# Notebook: a nanobody against an EVE domain-containing protein from Catenuloplanes

The chemical problem at this site was one of mixed character. The target, an EVE domain-containing protein, offered a surface where arginines and glutamates sat close together on neighbouring strands, beside exposed aromatic rings and a loop with few side chains to hold. A binder had to pair charges without setting like against like, cover the rings, and use the loop's backbone. The binder was a nanobody of 121 residues. All structures and all changes in binding described here were computed, and none was measured at the bench.

Target sequence: MAHWLVQANVAAWRERADREVREWCVKRYRDRVTPGDDVVLWLTGGVGVVAVGRVTGVPYRWGDGSWHAPVEFSRRFFDAPVSRAELKGDPDFAGSAILRMPGAANPFPVTDREWQAIRKHDAART

Starting nanobody sequence: QVQLVESGGGLVQAGGSLRLSCAASGFNVKDALNYWYRQAPGKEREWVAAIVGDDGSTRYADSVKGRFTISRDNAKNTVYLQMNSLKPEDTAVYYCNVNIRIAEGFLRKYWGQGTQVTVSA

Predicted structure:
């Protein structure tokens, strides 16, 4: 089972936070993203992780040549993020793709070690 | 109004075949992301097969590759799952599922009621 991170800004997410399933660009990893994979939502601007969810559909090509996959976030914690600062200070996460190359396109691969770091900080708050 | 009606389930001996149908109304199957899922007793619902995109690209879960084939008939607005070489482990309720793009970045998901498939040893 693979783990992924998708980044967005808070305004875009709030406008799209309704009952519809969301989709995300996955072009670089279209051959690896699979239904059931874990996903976290990362908000920019120093916020960090605000939701945990799953890939809920097979990657598909959109009309402009982009590739997307459906994602559903089952746990949302926008008021109490696992902060970028907390995760940057964790040696198991500090070398992650999102911290090293925040300008890269979605999705960002998350290693098993980095995933466990996110889950540790998530569990400490809940 | 979107509706999905599965049919074609039943009891079959191991090694046998079944063809499931998902008749759709309220949208065109050619314009949607079409999936089959299944749920065995006591287990989470799991993805089985997909036919997606305007080119009709197909993908399968590893557990069914080479045995199951997803297809669609746009004129009948129906998605099919041909299931060959069935095993007792394939016993589950099978659900068709569609995701319809309503805007860039937004999908609306619909589920059928499910059809039971039982594979006897």
């Amino acid at each position: 089972m693979a783990h992924w991170l998708v980044q967005a800004n808070v305004a875009a997410w709030r406008e799209r936070a309704d009952r519809e399933v969301r989709e995300w660009c996955v072009k670089r990893y279209r051959d690896r993203v699979t239904p059931g994979d874990d996903v976290v939502l990362w908000l920019t601007g120093g916020v960090g992780v605000v939701a945990v969810g799953r890939v809920t559909g097979v990657p598909y090509r959109w009309g402009d040549g982009s590739w997307h996959a459906p994602v559903e976030f089952s746990r949302r914690f926008f008021d109490a993020p696992v902060s970028r600062a907390e995760l940057k200070g964790d040696p198991d996460f500090a070398g992650s793709a999102i911290l090293r190359m925040p300008g890269a396109a979605n999705p960002f691969p998350v290693t098993d070690r980095e995933w466990q770091a996110i889950r540790k900080h998530d569990a400490a708050r809940t | 109004q979107v509706q999905l009606v599965e049919s074609g389930g039943g009891l079959v001996q191991a090694g046998g075949s079944l063809r499931l149908s998902c008749a759709a109304s309220g949208f065109n199957v050619k314009d949607a992301l079409n999936y089959w899922y299944r749920q065995a007793p006591g287990k989470e619902r799991e993805w089985v097969a997909a036919i997606v995109g305007d080119d009709g690209s197909t993908r399968y879960a590893d557990s069914v590759k080479g045995r199951f084939t997803i297809s669609r008939d746009n004129a009948k607005n129906t998605v099919y799952l041909q299931m060959n070489s069935l095993k007792p482990e394939d016993t589950a309720v099978y659900y068709c599922n569609v995701n319809i793009r309503i805007a860039e970045g937004f999908l609306r998901k619909y589920w059928g009621q499910g059809t039971q498939v039982t594979v006897s040893a």

Residues were numbered sequentially along each chain, so the nanobody numbers follow no antibody scheme. In the starting model, the binder's CDR3 ran beside the target's Val21 to Glu23 strand. Its Leu107 shared backbone hydrogen bonds with the target's Val21, Gly105 did the same with Glu23, and Arg101 formed a salt bridge with Glu23. Binder residues Leu33, Ala50 and Val52 covered the target's Val58 and Tyr60, while Asp54 and Asp55 paired with its Arg61. This design was the first running best.

1. The first mutant carried G105Q + K109Q, two replacements in CDR3. The thing to know about the pair was that it was predicted to strengthen the interaction with the target. Gly105 had only its backbone bond to the target's Glu23; Gln105 kept that and added a side-chain hydrogen bond to the target's Arg22. Lys109 had lain against Val21 and paired with Glu72 of the target; Gln109 gave up the salt bridge, stayed on Val21 and gained a backbone hydrogen bond with Arg19. Removing a positive charge near the target's arginines may have helped, but the two replacements came together and neither could be credited alone. Both were carried forward.

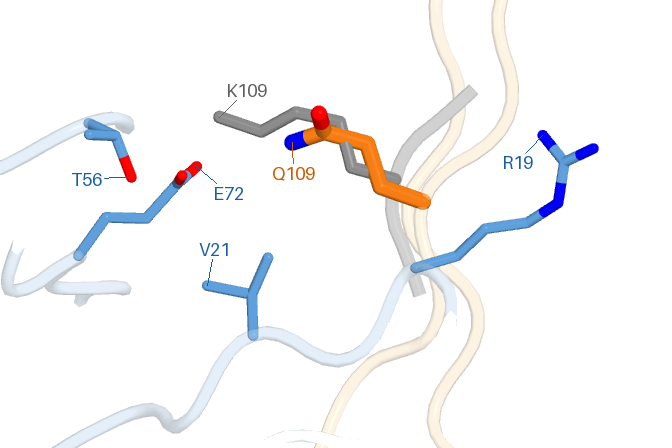
Close-up of K109Q, with the old side chain in gray, the new one in orange, and the target's Arg19, Val21, Thr56 and Glu72 in blue. Throughout, dashed lines are the polar contacts of just the one model drawn; the text counts only contacts that most of the models share.

2. The next mutant carried R108K, in CDR3. Adding R108K to the binder was predicted to make binding weaker. Arg108 had rested against the target's Arg19 and formed a salt bridge with its Glu20; Lys108 held no lasting contact with the target. Binder residue Ile102 also lost its contact with Glu20. Both side chains are positive, so charge alone did not explain the loss; arginine's larger, flat charged group probably suited this spot better. The running best kept Arg108.

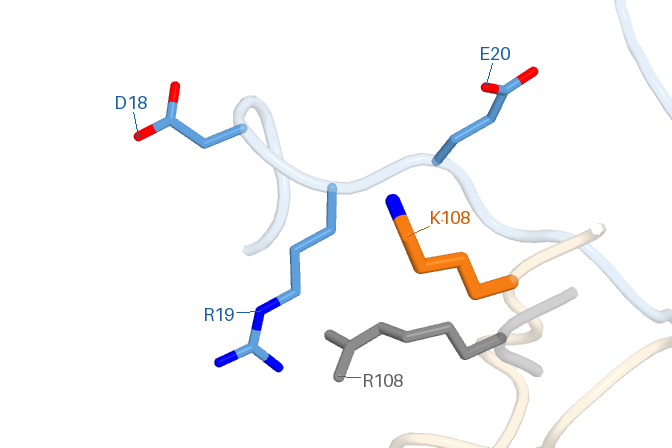
Close-up of R108K, showing the target's Asp18, Arg19 and Glu20.

3. This mutant carried F106L, also in CDR3. F106L was expected to improve binding. Phe106 had lain across the target's Arg14 and Arg22, whereas Leu106 sat against its Glu20. That exchange of an aromatic ring for a smaller greasy side chain gave no obvious new anchor, and the contacts did not explain the gain. Leu106 joined the running best.

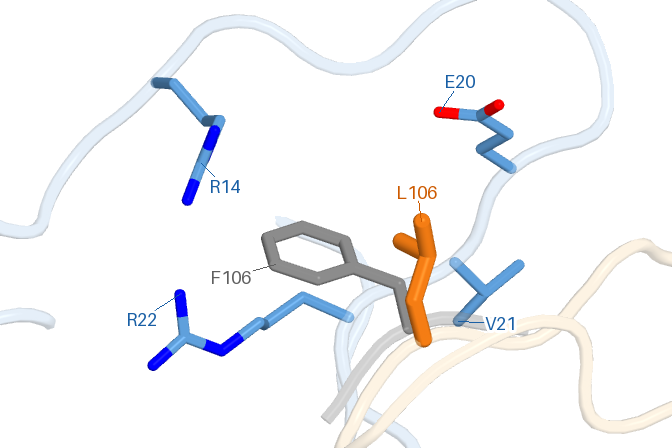
Close-up of F106L, showing the target's Arg14, Glu20, Val21 and Arg22.

4. Here the mutant carried R101S + Y110G, both in CDR3. With the two introduced, the predicted verdict for binding was a large impairment. In the running best, Arg101 had lain against the target's Trp62 and Tyr110 against its Arg19. The mutant's placement on the target could not be modelled with confidence, so its new contacts could not be read. Serine and glycine are both far smaller than what they replaced, which may have stripped away needed contact, but the pair did not show which loss mattered. Neither was kept.

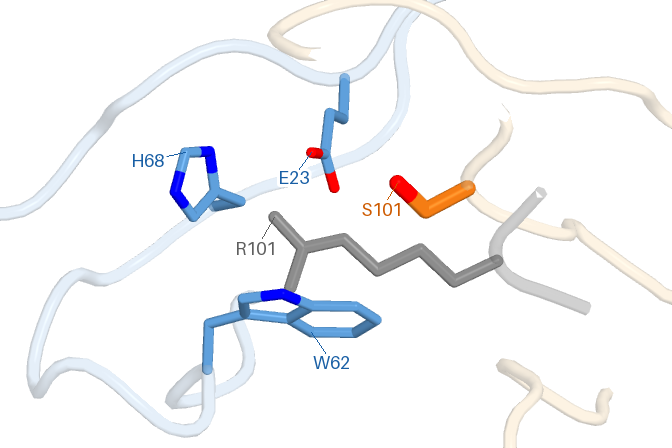
Close-up of R101S, showing the target's Glu23, Trp62 and His68.

5. This mutant carried N99H, near the start of CDR3. The thing to know about N99H was that it was predicted to strengthen the interaction with the target. Asn99 had made no lasting contact. His99 formed hydrogen bonds to both the backbone and the side chain of the target's Thr56, and lay against Thr56 and Pro70. Some contacts were lost elsewhere, including the hydrogen bond from the binder's Tyr35 to the backbone of the target's Val58. The likeliest reason for the gain was that histidine brought a ring that could both hydrogen-bond and cover surface. His99 was carried forward.

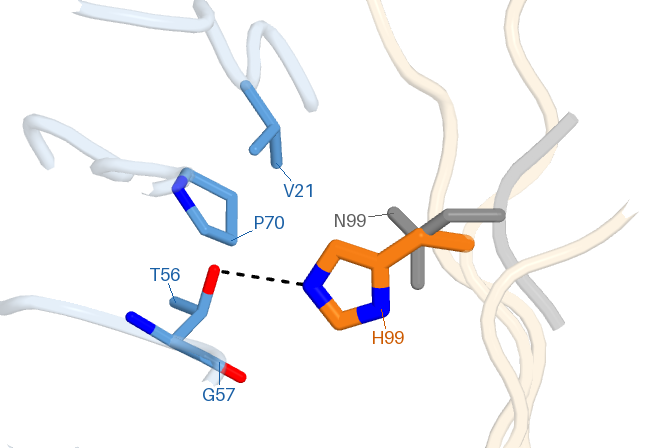
Close-up of N99H, showing the target's Val21, Thr56, Gly57 and Pro70.

6. The following mutant carried L106F, which restored the starting residue at that position. Adding L106F to the binder was predicted to make binding no different. Leu106 now touched the target's Arg16, Glu20 and Arg22; Phe106 kept the two arginines and let go of Glu20, while the binder's Gln105 regained its hydrogen bond to Arg22. These small exchanges may have offset one another. The earlier predicted gain from leucine therefore did not reverse once His99 was present. The running best kept Leu106.

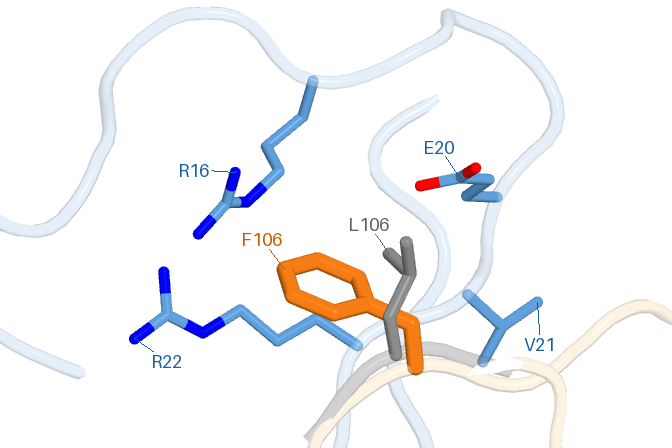
Close-up of L106F, showing the target's Arg16, Glu20, Val21 and Arg22.

7. This mutant carried Q105G, again a return to the starting residue. Q105G was expected to leave binding as it was. In the running best, Gln105 contacted the target only through backbone hydrogen bonding with Glu23, and Gly105 preserved exactly that. Leu106 of the binder lost its contact with the target's Arg16, at no predicted cost. A contact made by the backbone probably asked little of the side chain. Gln105 stayed.

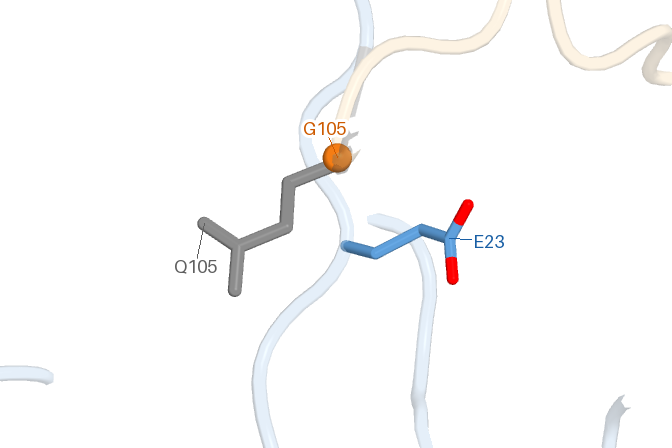
Close-up of Q105G, showing the target's Glu23.

8. Next came a mutant with L106Y. With L106Y introduced, the predicted verdict for binding was no change. Tyr106 lay on the target's Arg16 and Arg22 but gave up the contact with Glu20 that Leu106 had made, and the binder's Gln105 again reached Arg22 with a hydrogen bond. This matched the phenylalanine mutant contact for contact, so the added hydroxyl appeared to bring nothing. Leu106 stayed.

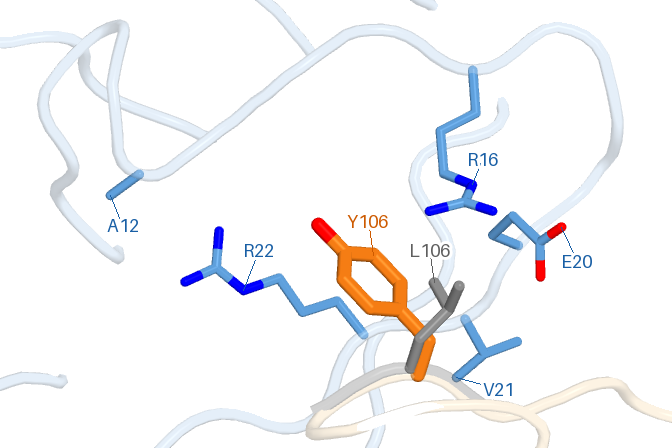
Close-up of L106Y, showing the target's Ala12, Arg16, Glu20, Val21 and Arg22.

9. This mutant carried Y35I in CDR1 and D54M in CDR2. The thing to know about Y35I + D54M was that the pair was predicted to leave the interaction with the target alone. Tyr35 had touched the target's Gly57, and Ile35 still did. Asp54 had lain against Trp62; Met54 only grazed Arg61 and Gly63. The binder's Val52 gained a backbone hydrogen bond with Arg61, which may have made up for that loss. Neither replacement was taken up.

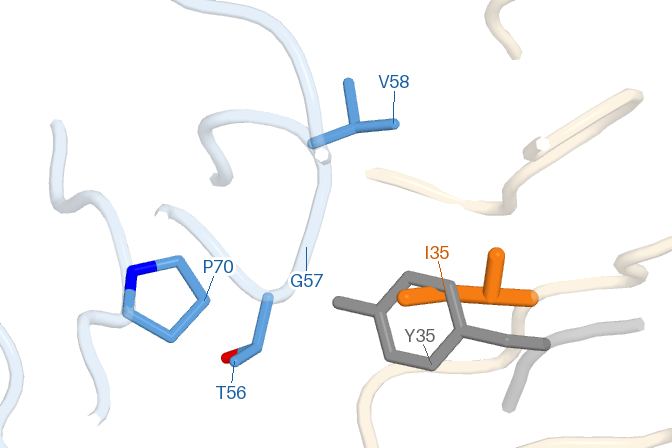
Close-up of Y35I, showing the target's Thr56, Gly57, Val58 and Pro70.

10. The next mutant carried G53Y, in CDR2. Adding G53Y to the binder was predicted to make binding weaker. Gly53 had only skimmed the target's Arg61 and Trp62, and Tyr53, despite its large ring, only skimmed Tyr60. Meanwhile the binder's Val52 lost its contact with the target's Val58. The inference was that the added bulk disturbed its surroundings without earning a contact of its own. Gly53 was retained.

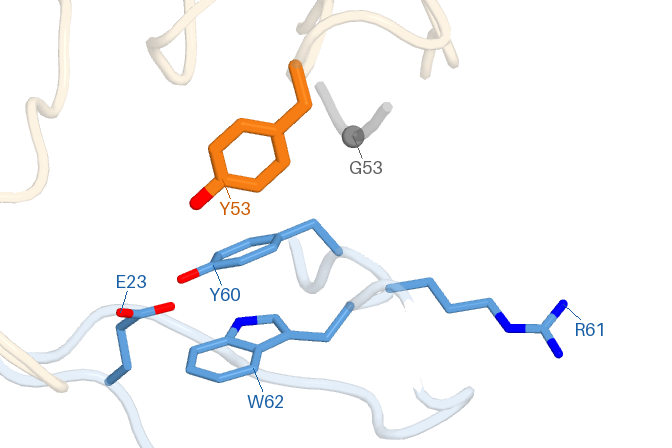
Close-up of G53Y, showing the target's Glu23, Tyr60, Arg61 and Trp62.

11. This mutant carried R101I + L107A, both in CDR3. The pair was expected to weaken binding by a large margin. Arg101 had formed a salt bridge with the target's Glu23 and covered Trp62; Leu107 had bonded through its backbone to Val21 and lain against Val21 and Glu23. No trustworthy placement emerged for the mutant. Isoleucine cannot pair with a glutamate, and alanine offers less greasy surface than leucine, so either change could have contributed. The running best was unchanged.

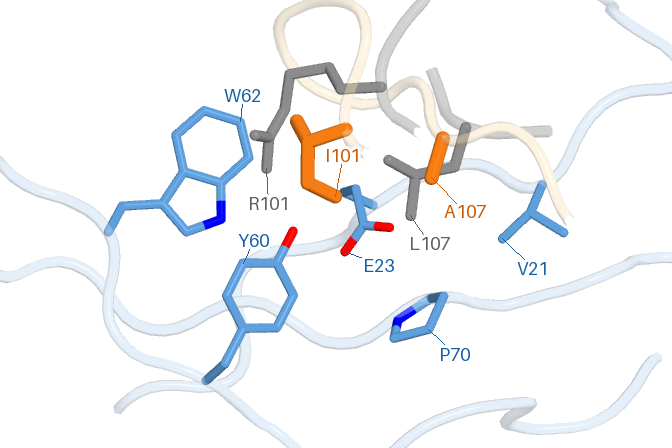
Close-up of L107A and R101I, showing the target's Val21, Glu23, Tyr60, Trp62 and Pro70.

12. Here the mutant carried L106I. With L106I introduced, the predicted verdict for binding was no change. Ile106 kept the contacts of Leu106 with the target's Glu20 and Arg22 and lost only the one with Arg16. The two side chains are equally greasy and the same size, which fitted the result. Leu106 stayed.

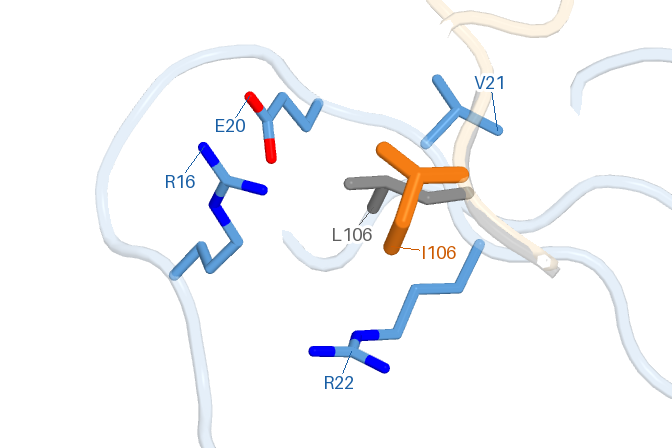
Close-up of L106I, showing the target's Arg16, Glu20, Val21 and Arg22.

13. This mutant carried A50V in CDR2 and L107A in CDR3. The thing to know about A50V + L107A was that the pair was predicted to weaken the interaction with the target severely. Ala50 had sat against the target's Val58, and Leu107 had held Val21 and Glu23. The model of the mutant was again too uncertain to give new contacts. A bulkier residue at one position and a smaller one at the other had been tested together, so the blame could not be divided. Neither was kept.

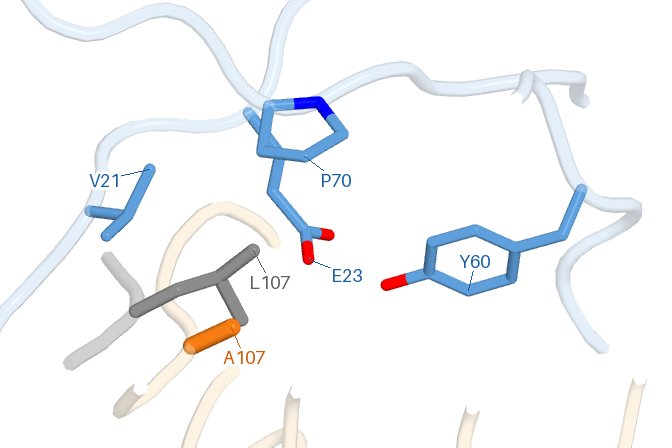
Close-up of L107A, showing the target's Val21, Glu23, Tyr60 and Pro70.

14. The next mutant carried A50V by itself. Adding A50V to the binder was predicted to make binding far weaker. Val50 still touched the target's Val58, as Ala50 had. The losses lay around it: the binder's Val52 came away from Val58, and His99 lost its hydrogen bond to the backbone of Thr56. The extra bulk of valine probably pushed neighbours out of place. This single replacement was thus enough for a large predicted loss, though the part played by L107A in the previous mutant remained open. Ala50 was retained.

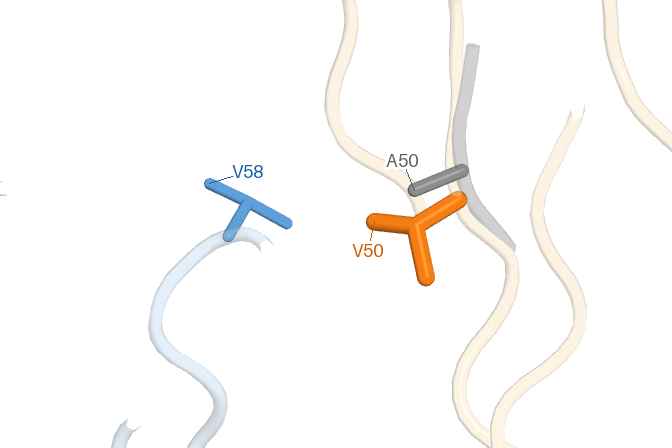
Close-up of A50V, showing the target's Val58.

15. This mutant carried L33V in CDR1 and R101F in CDR3. L33V + R101F was expected to weaken binding greatly. Leu33 had covered the target's Tyr60, and Arg101 had paired with Glu23 and lain on Trp62. No reliable arrangement was predicted for the mutant. Phenylalanine could not replace the lost salt bridge, a plausible reason for the result, but the shortened side chain at position 33 may have mattered too. Both original residues stayed.

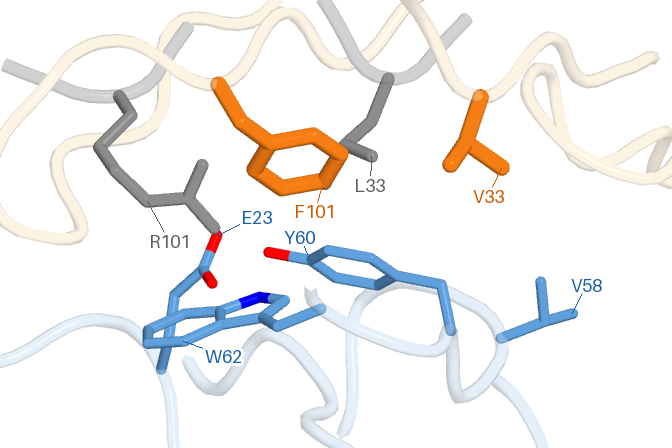
Close-up of R101F and L33V, showing the target's Glu23, Val58, Tyr60 and Trp62.

16. Here the mutant carried L107G alone. With L107G introduced, the predicted verdict for binding was a large impairment. Gly107 kept the backbone hydrogen bonding with the target's Val21 but lost the side-chain contacts with Val21 and Glu23. The binder's His99 and Gln109 also lost contacts with Thr56. The backbone bond was evidently not sufficient in the model, and the greasy side chain appeared to be needed. Leu107 was retained.

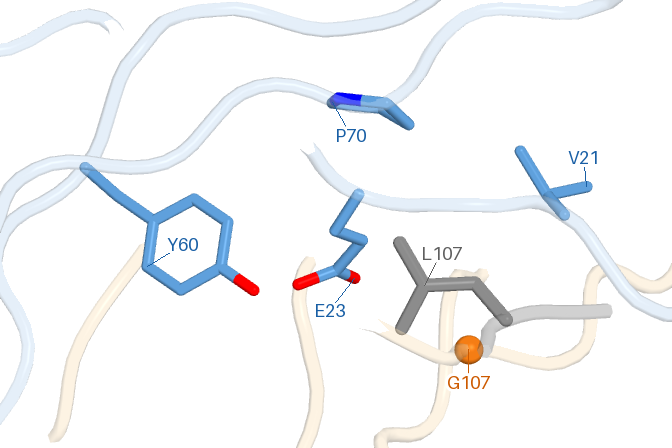
Close-up of L107G, showing the target's Val21, Glu23, Tyr60 and Pro70.

17. This mutant carried D54L, in CDR2. The thing to know about D54L was that it was predicted to leave the interaction with the target alone. Asp54 had lain against the target's Trp62, and Leu54 held no lasting contact. The contact lost was apparently worth little, in keeping with the earlier methionine mutant. Asp54 stayed.

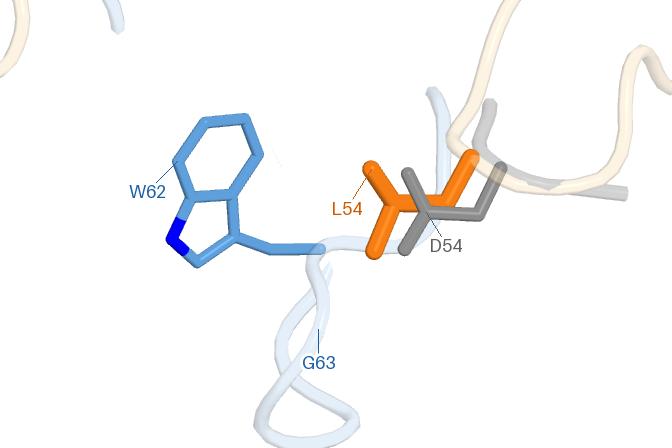
Close-up of D54L, showing the target's Trp62 and Gly63.

18. The next mutant carried S57Q, in CDR2. Adding S57Q to the binder was predicted to make binding tighter. Ser57 had made no lasting contact, while the side chain of Gln57 formed a hydrogen bond to the backbone of the target's Arg61. Glutamine's greater length and its polar amide probably allowed it to reach. Gln57 was carried forward.

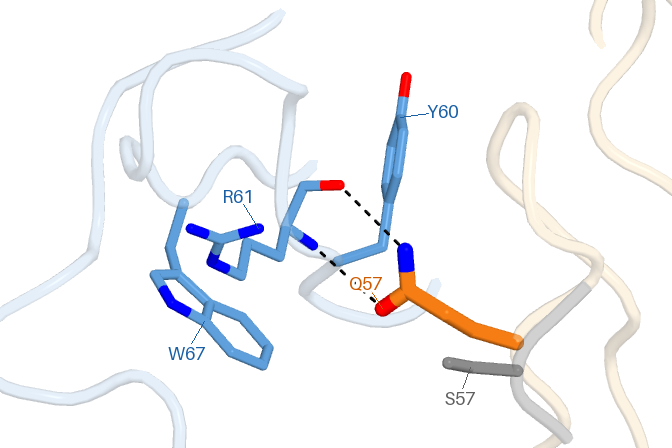
Close-up of S57Q, showing the target's Tyr60, Arg61 and Trp67.

This last mutant was the overall best. It carried S57Q + N99H + G105Q + F106L + K109Q, and its binding was predicted to be far better than that of the starting design.

Final nanobody sequence: QVQLVESGGGLVQAGGSLRLSCAASGFNVKDALNYWYRQAPGKEREWVAAIVGDDGQTRYADSVKGRFTISRDNAKNTVYLQMNSLKPEDTAVYYCNVHIRIAEQLLRQYWGQGTQVTVSA

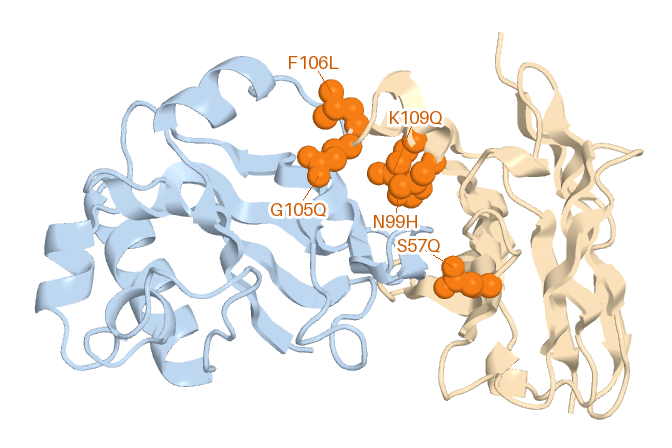
The whole final complex, with the target in pale blue, the binder in pale orange, and the side chains that differ from the start as orange spheres.

What this target wanted from a binder, as far as the predictions went, was a CDR3 fitted closely to the Val21 to Glu23 strand and a slim CDR2 beside Val58 and Tyr60. At binder position 107 they favored leucine: its backbone bonds held the strand, but glycine, which kept them, was still far worse. At position 108 they favored arginine over lysine, facing the target's Glu20. Arginine at 101, facing Glu23, also looked important, since serine, isoleucine and phenylalanine all accompanied large predicted losses, though always alongside a second replacement. Leucine at 33 was tested only in such a pair.

The predictions favored side chains that hydrogen-bond at two formerly idle positions: histidine at 99, for Thr56, and glutamine at 57, for the backbone of Arg61. They favored small residues at 50 and 53, where valine and tyrosine, respectively, cost binding. Other positions were forgiving. In the later background, leucine, isoleucine, phenylalanine and tyrosine were equivalent at 106, as were glutamine and glycine at 105, and aspartate at 54 could be replaced by leucine. The predictions advised against adding bulk to CDR2 near Val58, trimming Leu107, or giving up a charge partner for the target's Glu23.